The starting design, an 88-residue minibinder, lay with three helices against human proteasome subunit beta type-2. Its first helix sat by the target's N-terminus, its second covered a largely aromatic patch, and its third reached across neighbouring strands and a helix.

Target sequence: MEYLIGIQGPDYVLVASDRVAASNIVQMKDDHDKMFKMSEKILLLCVGEAGDTVQFAEYIQKNVQLYKMRNGYELSPTAAANFTRRNLADCLRSRTPYHVNLLLAGYDEHEGPALYYMDYLAALAKAPFAAHGYGAFLTLSILDRYYTPTISRERAVELLRKCLEELQKRFILNLPTFSVRIIDKNGIHDLDNISFPKQGS

Starting sequence: SRLERALGLDPADPDYVPNLLRIGRDAVDFLDGIPEPSPYVRAHEHEGDYMVREIIALLRPHADDPDVRAFIARAERVLAENERRRRQ

Here is the predicted structure of the unmutated complex.
């Protein structure tokens, strides 16, 4: 249903998400974006319970933007990841727990590219690649085999496509289109969507 | 269930149990660490635990099938081992 994947290269982070809304029966949009811009070089990808994803992600987004307004500089990806973790953990003990799974991807001028994996229990890990969703174990196994720290952008997109192809092949899923973005020193860039033909002819 | 929709499984399909077993075995193999997974792959174990537990619950009504019983027994052993390891 909902799928996130991220690949950290030597000077970029490549991320993708499906475009299927996790809403009830009626969909308001068919271009549902699971990626939330936190700053010029930071994306938060958020999946989970319907309504929780947007509420939590927009709450983090507002606070990251408020931090910039108050302090005159943006949080680093590492600081943003730790802030997000603290807030999710606090919400778990509150009246408004959120059931969300996250990837945080960014680029910092001093630390370079960063990819963070966070689950709904607020367990945070920095990783060169990560995924969320049913079948994440399959695509993580492919990444573990073929990933190298020096992977080029072109090869990372090819590897991403291979991961998504295997996901469609092994599971009976209706995820025909994926949004793809890349983050580097120059910001966040949209890449072409990755699309798959419908099965069942 | 959410898992059935996510995996495209229909309980009325004659392949429902075979498909759950195939997917469940792949998930348990991942959790069992075959072969030597990196620490980054290991960080996703909690999400895999959730999926396996949901598959066990869906398969339990079919436990008259010996393949289902074998899967559940293996899956429960792997889950227990991973839980013990995480307490370290």
């Amino acid at each position: 249903m909902e799928y996130l994947i991220g690949i950290q290269g030597p000077d970029y982070v490549l991320v993708a998400s499906d475009r299927v809304a996790a809403s009830n029966i009626v969909q308001m949009k068919d271009d549902h974006d699971k990626m939330f811009k936190m700053s010029e070089k930071i994306l938060l990808l958020c999946v989970g319970e319907a309504g929780d994803t947007v509420q939590f992600a927009e709450y983090i987004q507002k606070n990251v933007q408020l931090y910039k307004m108050r302090n005159g500089y943006e949080l680093s990806p590492t600081a943003a990841a730790n802030f997000t973790r603290r807030n999710l953990a606090d919400c778990l003990r509150s009246r408004t727990p959120y059931h969300v799974n996250l990837l945080l991807a960014g680029y910092d001028e001093h630390e370079g590219p960063a990819l963070y994996y966070m689950d709904y229990l607020a367990a945070l890990a920095k990783a060169p690649f990560a995924a969320h969703g049913y079948g994440a174990f399959l695509t993580l196994s492919i990444l573990d085999r073929y990933y190298t720290p020096t992977i080029s952008r072109e090869r990372a997109v090819e590897l991403l496509r291979k991961c998504l192809e295997e996901l469609q092949k092994r599971f009976i899923l209706n995820l025909p289109t994926f949004s793809v973005r890349i983050i580097d020193k120059n910001g966040i860039h949209d890449l072409d969507n990755i699309s798959f033909p419908k099965q069942g002819s | 269930s959410r898992l059935e929709r996510a995996l495209g499984l229909d309980p009325a399909d004659p392949d429902y149990v075979p498909n759950l077993l195939r997917i469940g075995r792949d998930a348990v193999d991942f959790l069992d660490g075959i072969p030597e997974p990196s620490p980054y792959v290991r960080a996703h174990e909690h999400e895999g635990d959730y999926m396996v537990r949901e598959i066990i619950a869906l398969l339990r009504p079919h436990a008259d099938d010996p393949d289902v019983r074998a899967f559940i027994a293996r899956a429960e052993r792997v889950l227990a081992e991973n839980e013990r390891r995480r307490r370290q």

All structures and binding outcomes described here were predicted by computation, and none was measured. Binder R2 formed salt bridges with target E2 and E49, while binder L7, I23, F30 and M51 covered the patch made by target Y134, F137 and F171. In helix 3, H44 and E47 hydrogen-bonded to the target backbone at A131 and G133, respectively.

The first mutant, L7Y with H44I, was predicted to diminish binding greatly. Binder L7 had rested against target Y134 and F171, and H44 against target Y117, A130 and L140. Isoleucine cannot reproduce histidine's side-chain hydrogen bond, but the mutant could not be placed reliably, leaving the cause uncertain.

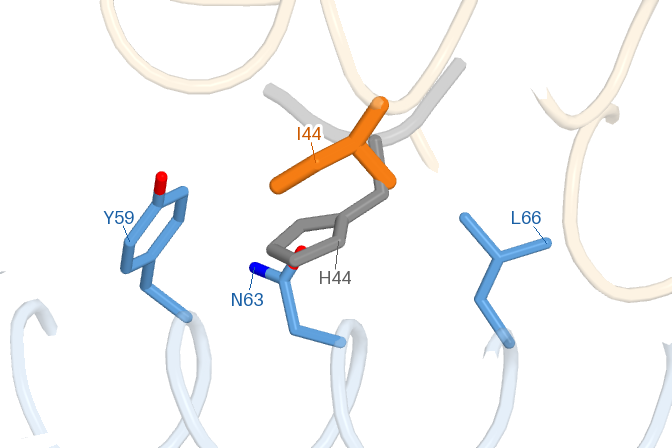
H44I with target Y59, N63 and L66, the old binder overlaid on the new pose; the old side chain is gray, the new orange and target residues blue. Only one of the repeated predictions is pictured each time, with dashes for its possible hydrogen bonds; the discussion ignores those that don't recur across predictions.

Combining L7V with F30Y probably diminished predicted binding. The shorter valine in helix 1 kept target F171 but exchanged Y134 for L173, while tyrosine in helix 2 met target F137 as phenylalanine had. Poorer coverage of the aromatic patch may have contributed.

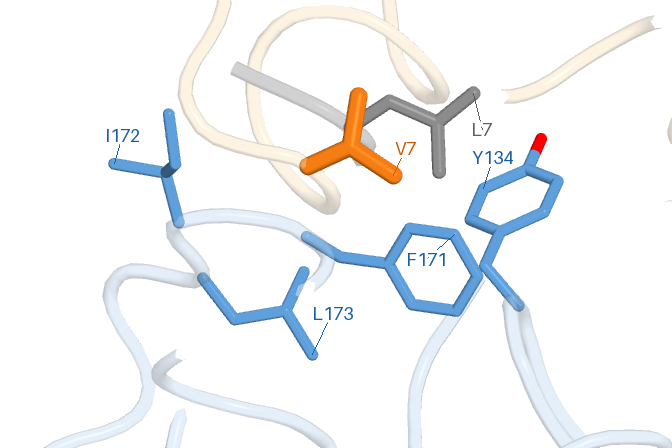
L7V beside target Y134, F171, I172 and L173.

R2H and E54V together were predicted to diminish binding. They removed the arginine that paired with target E2 and E49 and the glutamate that hydrogen-bonded to target Y134. Histidine is mostly uncharged and valine nonpolar, so both links were plausibly weakened, although no dependable pose emerged to confirm this.

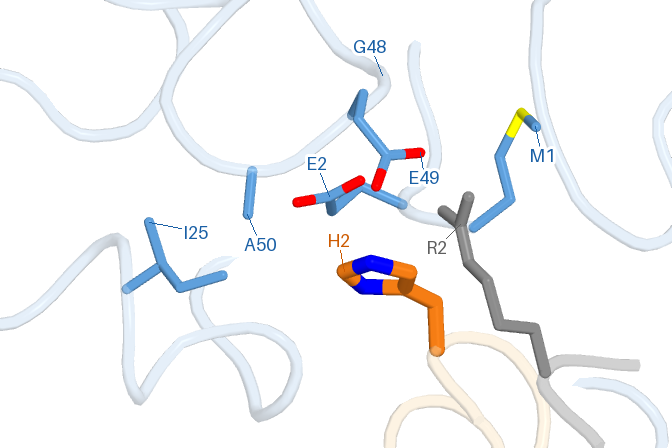
R2H near target M1, E2, G48 and E49.

Pairing R2T with M51I also diminished modelled binding. Threonine lacks arginine's charge and reach, and branched isoleucine may have fitted target Y134 and F137 less readily than flexible methionine. Again, the binder's position was too uncertain to assign new contacts.

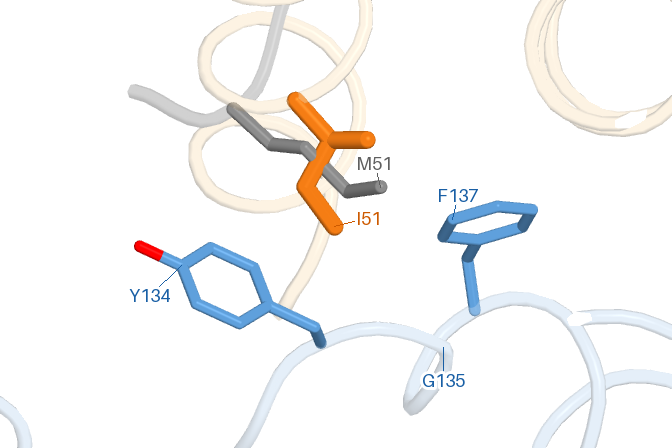
M51I beside target Y134, G135 and F137.

The N19R and E47Q mutant left predicted binding essentially unchanged. Arginine in helix 2 lay against target I172, which asparagine had only grazed. Glutamine kept hydrogen bonds to target Y117 and G133 and traded H132 for the A131 backbone, suggesting that hydrogen bonding mattered more here than charge. The starting design was retained.

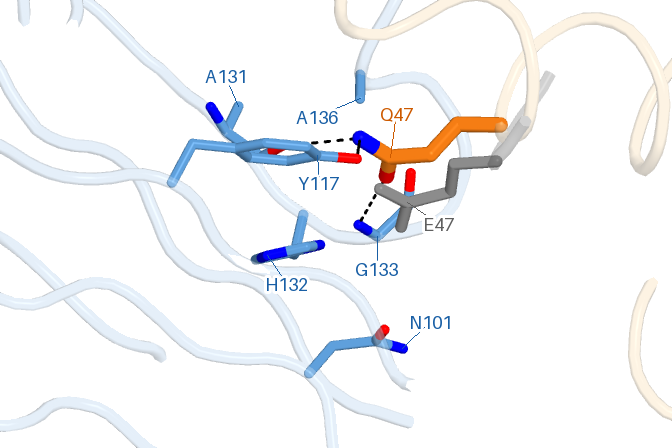
E47Q among target Y117, A131, H132 and G133.

I23L with A43L was predicted to boost binding greatly, and this mutant became the best design so far. Binder residue 23 touched target F171 both before and after. In helix 3, alanine had scarcely reached target Y117 and A125, whereas leucine settled against both. Filling that space with a nonpolar side chain was a plausible source of the gain, although binder R5 also acquired a salt bridge with target E49.

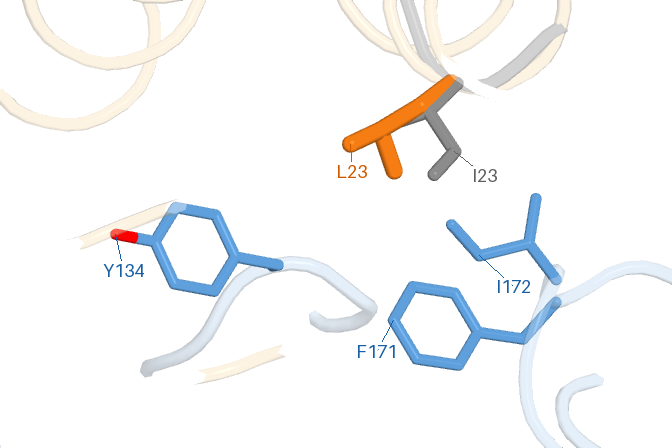
I23L with target Y134, F171 and I172, the old binder overlaid on the new pose.

On this background, D26L and Y40W diminished predicted binding. Leucine in helix 2 added contact with target F137 but surrendered aspartate's salt bridge to target R170. Tryptophan, like tyrosine, covered target A127, P128 and F129, making the lost charge pair the more evident explanation.

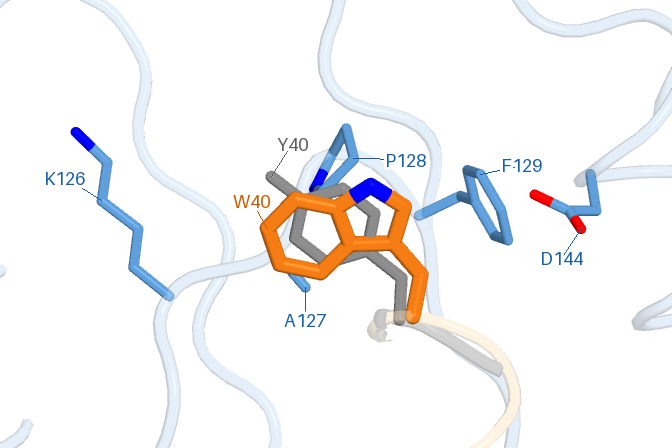
Y40W beside target A127, P128 and F129.

Binding was also predicted to diminish with E47M and Y50H. Methionine lost glutamate's hydrogen bonds to target Y117, H132 and G133 and lay against Y120 instead. Histidine only brushed target Y120, where tyrosine had engaged both that ring and H99. Helix 3 apparently lost polar anchoring and aromatic contact together.

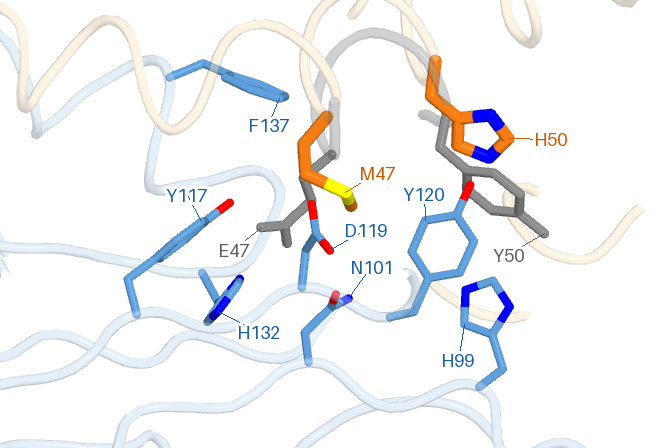
E47M and Y50H with target H99, Y117, Y120 and H132.

R2Y with P37A gave a slight predicted boost to binding, and both were carried forward. Tyrosine gave up the salt bridge to target E49 but lay along G48, E49 and H99. In the binder's loop, proline had skimmed target D144, and alanine made no lasting contact. These contacts did not clearly explain the gain.

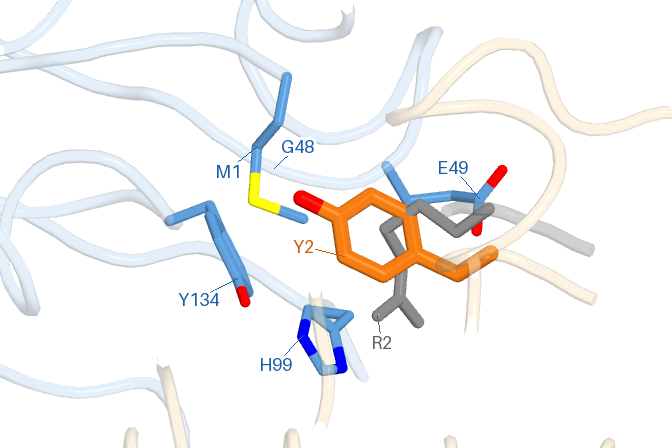
R2Y near target G48, E49 and H99.

Introducing S38W and L43V sharply diminished computed binding. Tryptophan in the loop lost serine's hydrogen bond to target D144 and hardly contacted that residue. Valine still met target Y117 and A125, though its shorter side chain may have filled the space less completely.

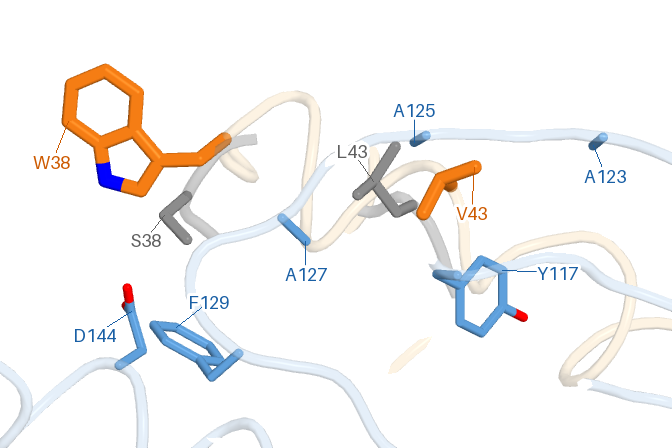
L43V and S38W with target Y117, A125 and D144.

N19R combined with M51F made no appreciable difference to predicted binding, and neither was kept. Arginine preserved asparagine's contact with target I172. Phenylalanine retained target F137 and exchanged M1 for G133 and Y134, suggesting room for a ring at binder position 51.

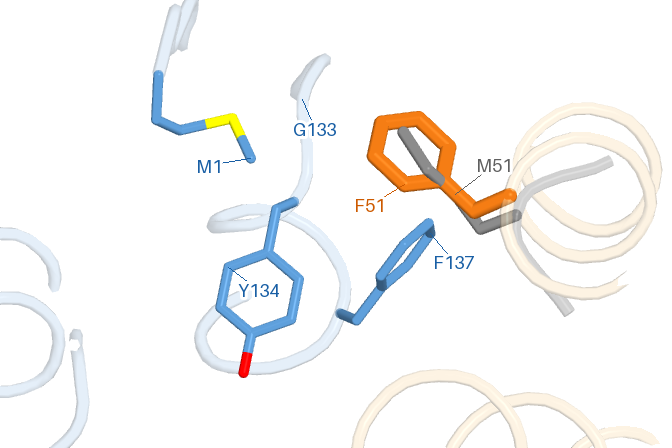
M51F among target M1, G133, Y134 and F137.

The Y2L and A27Q mutant was predicted to diminish binding substantially. Leucine abandoned target G48, E49 and H99 for M1. In helix 2, glutamine hydrogen-bonded to the target Y134 backbone, whereas alanine had sat against F137. The new bond may not have repaid the cost of crowding a polar side chain into the aromatic patch, or of loosening helix 1.

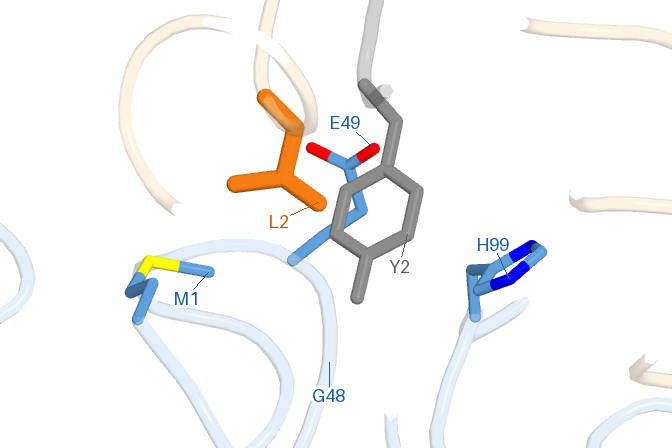
Y2L near target M1, G48, E49 and H99.

Y2R and L23I, both reversions to starting residues, slightly boosted predicted binding and gave the new best design so far. Arginine formed a salt bridge with target E2 and a hydrogen bond to the G48 backbone, consistent with a long cation suiting this acidic region. Isoleucine touched target Y134 and I172 just as leucine had.

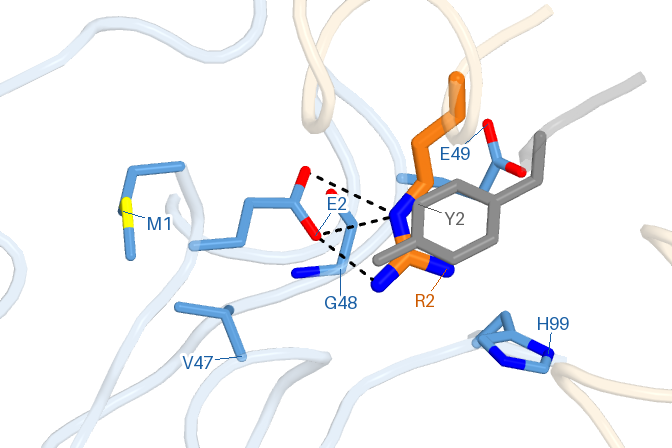
Y2R beside target E2, G48, E49 and H99.

With N19V and M51H, predicted binding held steady, and the mutant was set aside. Valine maintained the contact with target I172. Histidine, like methionine, lay against target Y134 and F137, and its added hydrogen bonding to Y134 brought no evident net benefit.

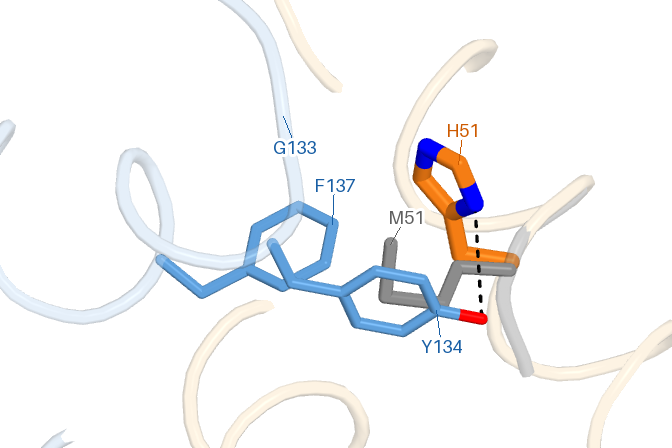
M51H with target G133, Y134 and F137.

R22M with H44W was predicted to diminish binding severely. Methionine made fuller contact with target I172 than arginine had, while tryptophan kept the bond to target A131 and reached H132 and A136. However, the binder shifted, and its R2 lost target E2 and G48. The larger ring may have displaced the binder despite fitting locally.

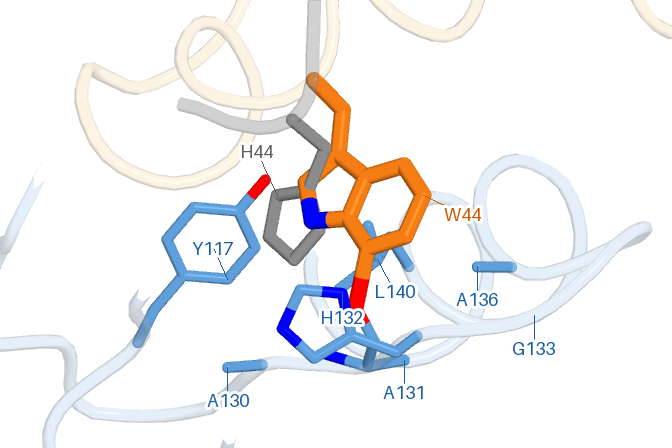
H44W among target Y117, A131, H132, A136 and L140.

V41L and L43F likewise diminished modelled binding by a wide margin. Leucine kept valine's contacts with target L140 and D144, and phenylalanine added target A127 to Y117 and A125. Again the pose moved and binder R2 lost target E2 and G48, suggesting that this face of helix 3 could not accommodate the combined bulk.

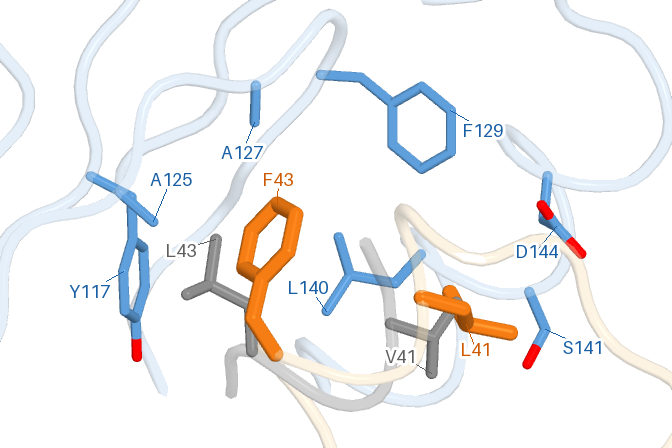
L43F and V41L with target Y117, A125, A127, L140 and D144.

A6S together with M51H was predicted to diminish binding. Serine in helix 1 added a hydrogen bond to the target M1 backbone but lost alanine's contact with E2, while histidine kept target F137 and lost Y134. Because M51H had been tolerated alongside N19V, serine was the likelier cause, although it was never tested alone.

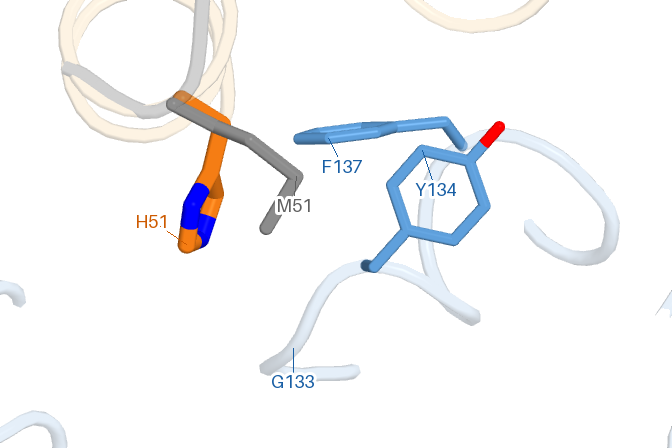
M51H beside target G133, Y134 and F137.

The best design overall was the one obtained with Y2R and L23I: SRLERALGLDPADPDYVPNLLRIGRDAVDFLDGIPEASPYVRLHEHEGDYMVREIIALLRPHADDPDVRAFIARAERVLAENERRRRQ

It differed from the start only by P37A and A43L, yet had a confidently modelled interface and was predicted to bind far better. I23L was therefore dispensable, and the contacts pointed to A43L as the main contributor, though no mutant isolated it.

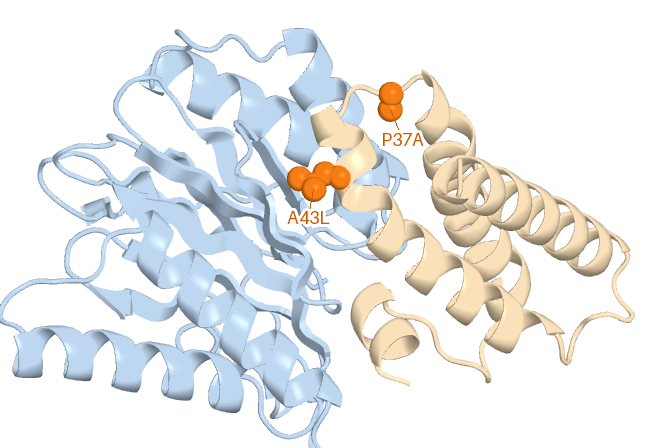
The final complex, with the target pale blue, the binder pale orange, and P37A and A43L as orange spheres.

Overall, the predictions favored a closely fitted helix 3, with leucine at binder position 43 against target Y117 and A125, valine at 41 beside target L140, and aromatic side chains at 40 and 50. They favored histidine at 44 and a hydrogen-bonding glutamate, or perhaps glutamine, at 47, facing the target backbone from A131 to G133. Elsewhere, the preferred binder covered the aromatic patch with nonpolar L7, I23, A27 and F30, and matched target E2 with R2, target R170 with D26, and target D144 with S38. Tyrosine also served at binder position 2, and positions 19 and 51 tolerated some variety. With the caveat that substitutions came in pairs, the predictions disfavored stripping out these polar links, adding polarity at binder positions 6 or 27, and further enlarging 41, 43 or 44.